Mutating a minibinder against a Leptospira PIN domain protein

The target was a PIN domain protein from Leptospira.

Target sequence: MASKKKVFLDSDVIIDFLYSRPEGFEYSAQVFNLIELGKIQGYISSLIIWNIFYLLKKFLGHKEALNKVKSLRILINIISVDDKIIDLALDSNIRDFEDSIQYHVAKREGIRIFLTRNKKDYPKHDLSILNCEEFIKSLR

Starting binder sequence: MYIYEVRGMVLFLGDEEKRKLAARVFMRLAEKSGNKEEYEFFKDLYENPENATEFYEKNKDEFKKLQ

All structures and binding effects here were computed rather than measured, and may be mistaken.

The first mutant carried L21Y in binder helix 2, where the leucine rested against target N33. The change was predicted to be roughly neutral for binding, so the starting design remained the parent sequence. The tyrosine kept N33 and also reached target A29 and Q30, but covering more of this helix apparently added little.

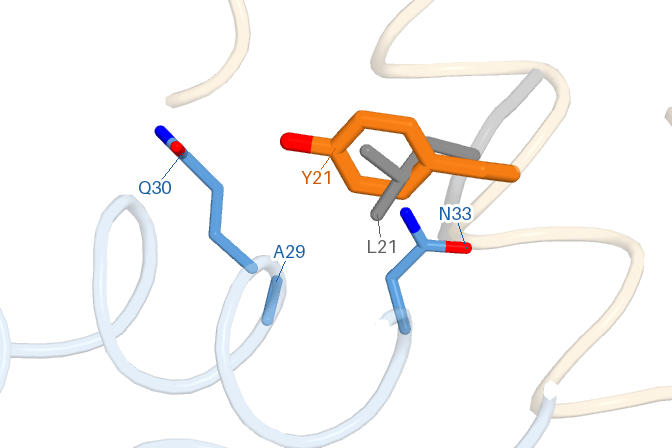
L21Y beside target A29, Q30 and N33, with the old side chain gray, the new one orange and target residues blue. Throughout, dashed lines are the polar contacts of just the one model drawn; a bond that most other predictions lack is treated as absent in the text.

F12M replaced a helix 1 phenylalanine that lay against target S20, P22 and F25. Taken on its own, it appeared to disfavor binding in the model. The mutant could not be placed reliably on the target. A flat ring probably fitted the proline and phenylalanine better than a flexible methionine did.

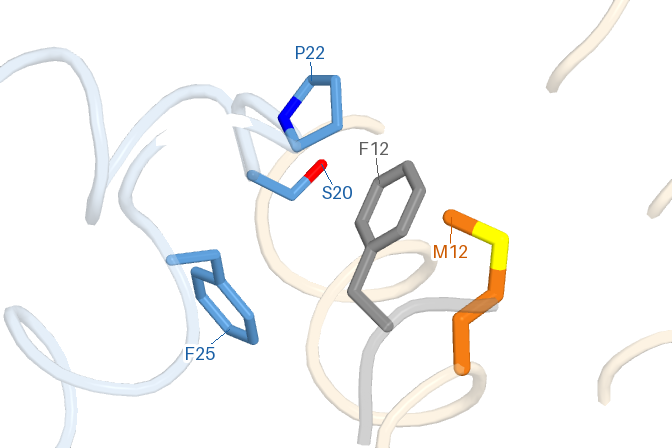
F12M overlaid on the parent pose, with target S20, P22 and F25.

L29E altered a helix 2 leucine that touched target S71 and L75. When evaluated, it greatly hurt predicted binding. No dependable binding geometry emerged, possibly because burying a carboxylate against a largely nonpolar patch is costly.

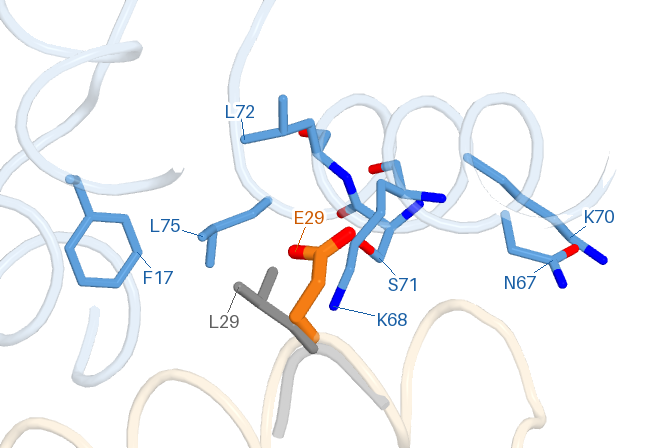
L29E overlaid on the parent pose, with target residues including F17, S71 and L75.

Y4L changed a helix 1 tyrosine that packed against target Y19 and made a backbone hydrogen bond to target S20. This binder was expected to bind about as strongly as the parent sequence, which was retained. Leucine preserved both interactions, suggesting that the aromatic ring was dispensable.

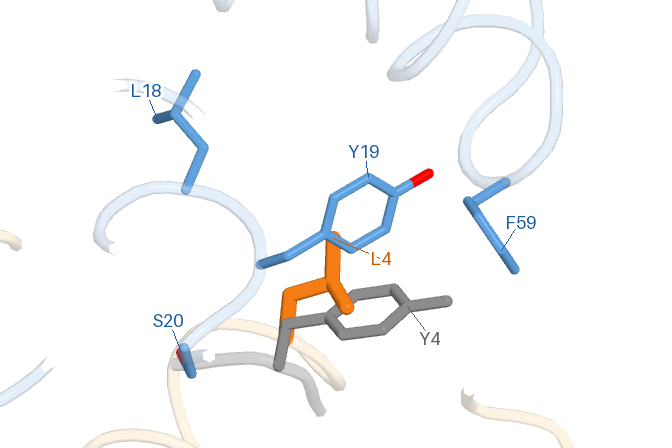
Y4L with target L18, Y19, S20 and F59.

K18Y removed a helix 2 lysine that formed a salt bridge with target E26. The change was predicted to hurt binding. The tyrosine's contacts were uncertain, but a neutral ring cannot replace a charge pair, which may account for the loss.

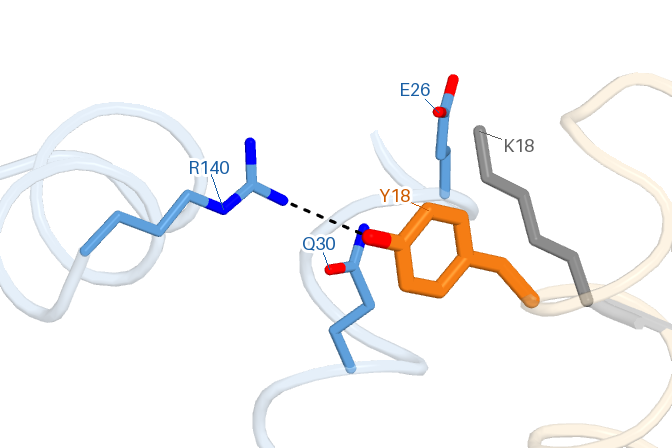
K18Y with target E26, Q30 and R140.

G8L added a side chain in helix 1, where glycine only grazed target S20 and F25. By itself, it appeared to strongly disfavor modelled binding. The complex had no trustworthy arrangement. Glycine probably let the helix approach the target closely, leaving no room for leucine.

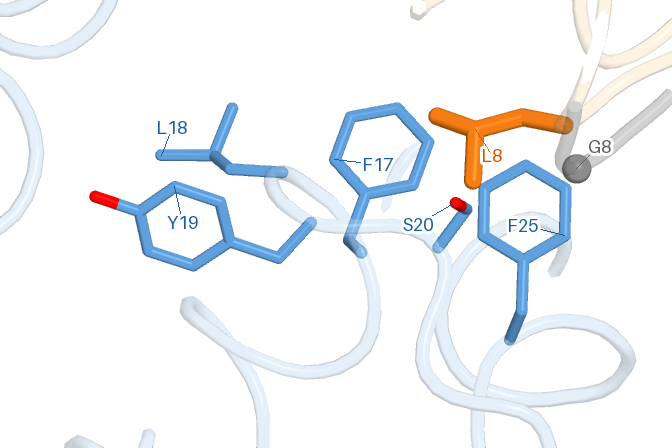
G8L overlaid on the parent pose, with target residues including S20 and F25.

Y4T returned to the binder tyrosine that contacted target Y19 and S20. On evaluation it helped predicted binding, and this mutant became the parent sequence. Threonine kept those contacts, packed against target L60 and K68, and hydrogen-bonded to K68 and the backbone of target L18. Elsewhere, binder L29 reached target I74, binder K32 paired with target E36, and binder L66 met target Y19. Binder V25 left target F32, and binder E38 no longer sat near the like-charged target E64. A compact side chain bearing a hydroxyl may have let the binder seat more closely.

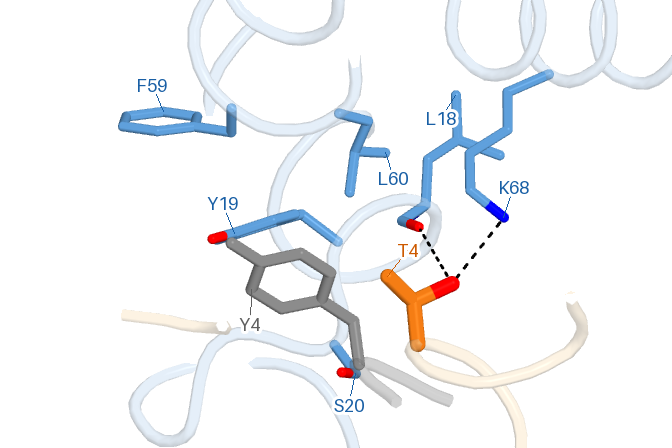
Y4T with target residues including L18, Y19, S20, L60 and K68.

M1Q changed the binder's N-terminal methionine, which only brushed target E64. This binder was predicted to bind far more weakly than the parent sequence. Glutamine found no lasting partner. Binder T4 lost its packing against target L60 and K68, and binder L29 lost target I74, although binder V25 regained target F32. The methionine may have helped position helix 1 indirectly.

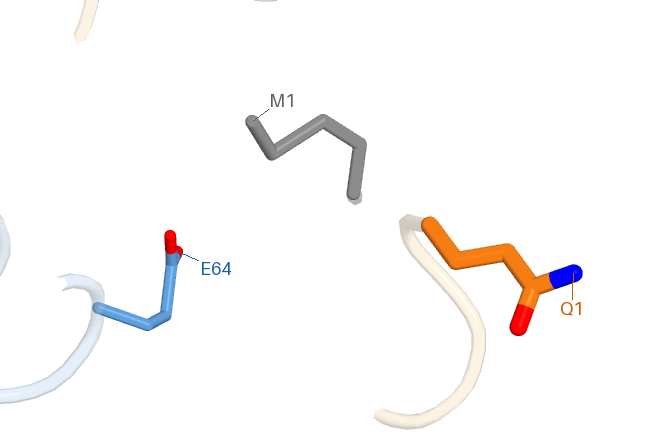
M1Q with target E64.

E38D shortened an acidic side chain in helix 3 that had no persistent target contact in the parent sequence. The change was computed to help binding greatly, and it was carried forward alongside T4. Aspartate made no persistent contact either, and binder F26 lost its packing against target F25. The contacts did not explain the gain.

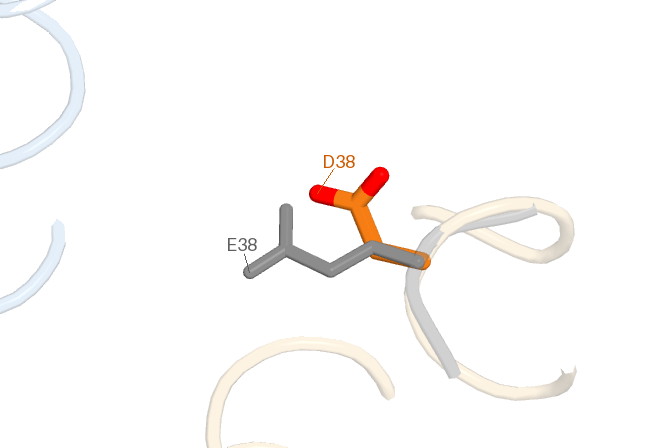
E38D, with no target residue near enough to draw.

F26H replaced a helix 2 phenylalanine that leaned on target F17. Taken alone, it appeared to strongly disfavor predicted binding. Histidine still touched F17, while binder V25 gained that same partner and binder L21 gained target A29. However, binder T4 lost target L60, and binder R7 lost a hydrogen bond to target S20. The smaller, more polar ring was probably a poor match for this hydrophobic spot.

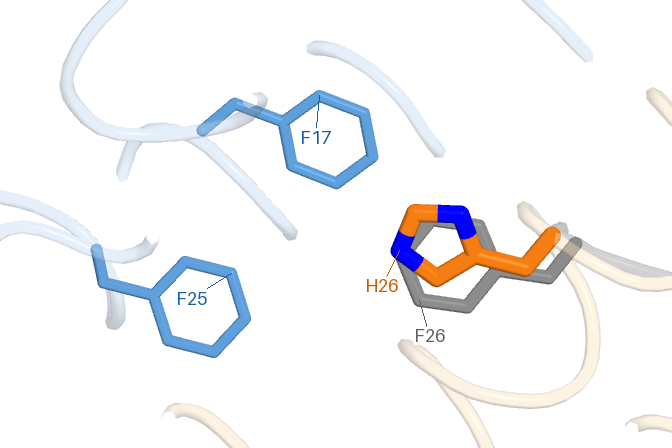
F26H with target F17 and F25.

V6L enlarged a helix 1 valine that had no regular partner on the target. Evaluation indicated that it badly hurt computed binding. Leucine also stayed clear of the target, and binder F26 recovered its contact with target F25. Neither observation accounted for the drop.

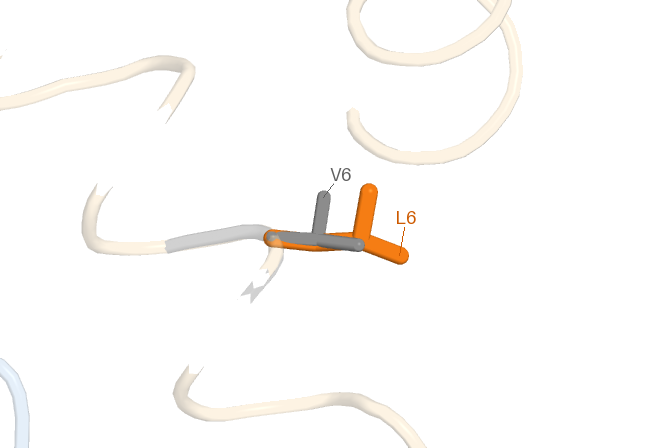
V6L, with no target residue near enough to draw.

I3P replaced another helix 1 residue without a stable target contact. This binder was expected to bind much more weakly than the parent sequence. Its placement on the target was unresolved. Proline restricts the backbone and lacks an amide hydrogen, so it may have distorted the helix next to binder T4.

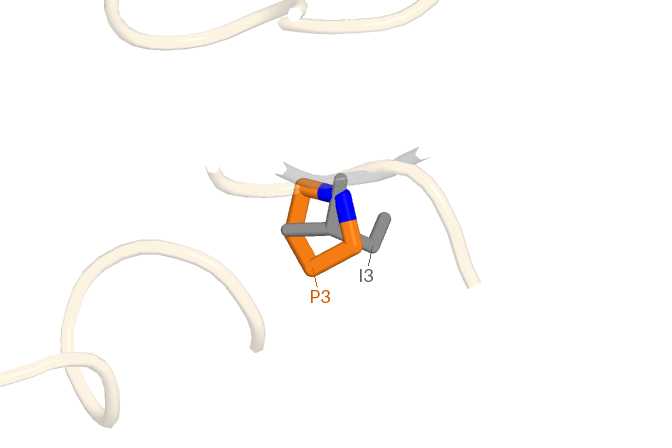
I3P, with no target residue near enough to draw.

T4Q exchanged the binder threonine that packed against target Y19, L60 and K68 and hydrogen-bonded to S20 and K68. The change was predicted to hurt binding severely. Glutamine engaged only Y19, through packing and a hydrogen bond to its backbone. Binder R7 lost its hydrogen bonds to target Y19 and S20, and binder F12 slipped off S20, though binder L21 and V25 gained some packing. Since tyrosine and leucine had also fared less well than threonine, the site seemed to favor a short side chain with a hydroxyl, with polarity alone being insufficient.

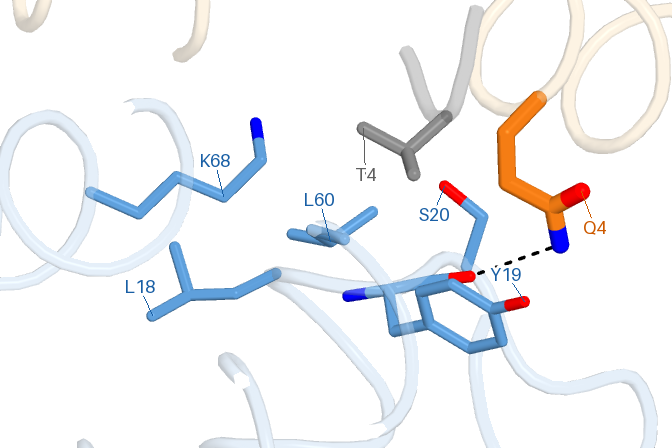
T4Q with target L18, Y19, S20, L60 and K68.

M9L altered a helix 1 methionine that lightly touched target F25. On its own, it appeared about neutral for modelled binding, and it was not kept. Leucine made the same glancing contact. Binder L11 picked up target P22 and F25, binder F12 traded target S20 and P22 for E26, and binder L13 lost target F25. These shifts may have roughly cancelled.

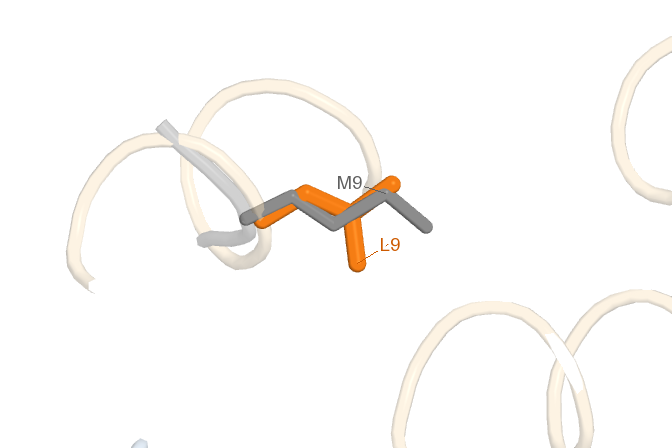
M9L, with no target residue near enough to draw.

M1Q was tried again, now in the parent sequence containing D38, where the methionine had no consistent target contact. When evaluated, it greatly hurt predicted binding here too. Glutamine again found no partner. Binder L29 lost target I74 and binder Q67 lost its backbone hydrogen bond to target Y19, while binder F26 regained target F25. The repeated result pointed to an indirect role for the methionine.

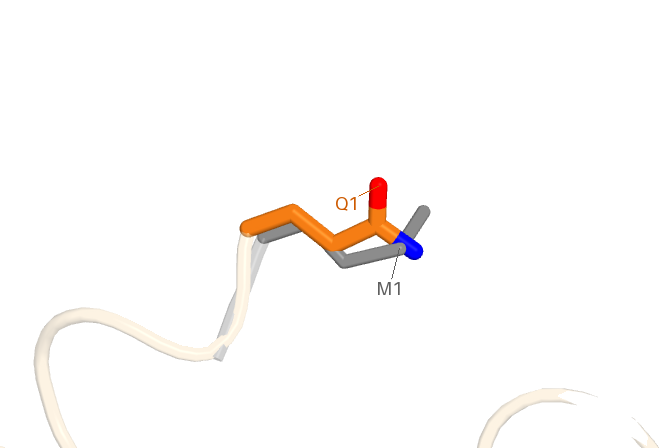
M1Q, with no target residue near enough to draw.

L13V shortened a binder loop leucine that lay across target F25 and E26. This binder was computed to bind far more weakly than the parent sequence. Its contacts could not be assigned with confidence. Valine may have been too short to reach F25, or its branching near the backbone may have strained the loop.

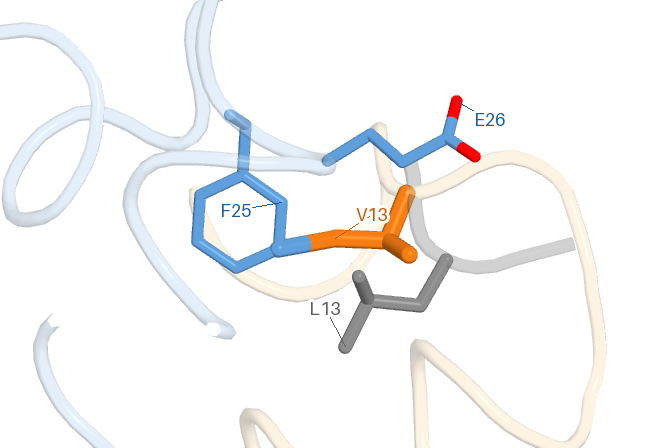
L13V with target F25 and E26.

The best design overall combined Y4T and E38D. It had a confidently modelled interface and was predicted to bind far better than the starting design.

Final binder sequence: MYITEVRGMVLFLGDEEKRKLAARVFMRLAEKSGNKEDYEFFKDLYENPENATEFYEKNKDEFKKLQ

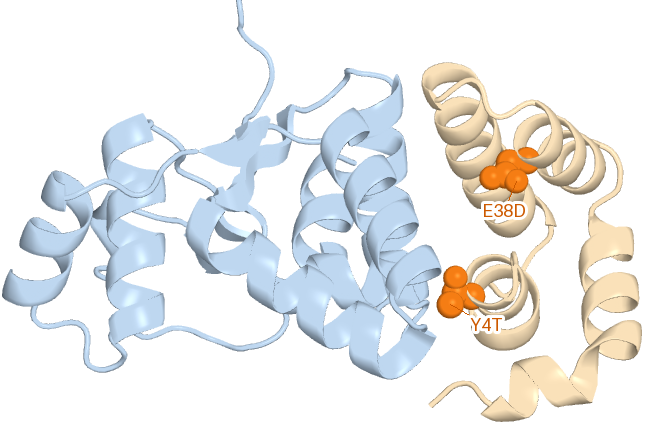
The final complex, with the target pale blue, the binder pale orange and the Y4T and E38D side chains as orange spheres.

Against this target, the predictions favored a compact threonine at binder position 4, fitted against target Y19, S20, L60 and K68. They also favored aromatic F12 and leucine L13 around target F25, aromatic F26 against target F17, nonpolar L29 beside target I74 and L75, and a positive K18 facing target E26. The modelled interface further included binder R7 hydrogen-bonding to target Y19 and S20, binder E5 pairing with target K68, and binder R24, R28 and K32 gathered around target E36, although none of these was mutated. Away from direct contact, the predictions preferred aspartate at binder position 38 and the original M1, I3 and V6.

The predictions argued against longer side chains at binder position 4, bulk at G8, proline early in helix 1, charge or polarity at L29 or F26, and loss of the F12 ring, the L13 reach or the K18 charge. Extra contact alone, as with tyrosine at position 21, brought no clear predicted benefit.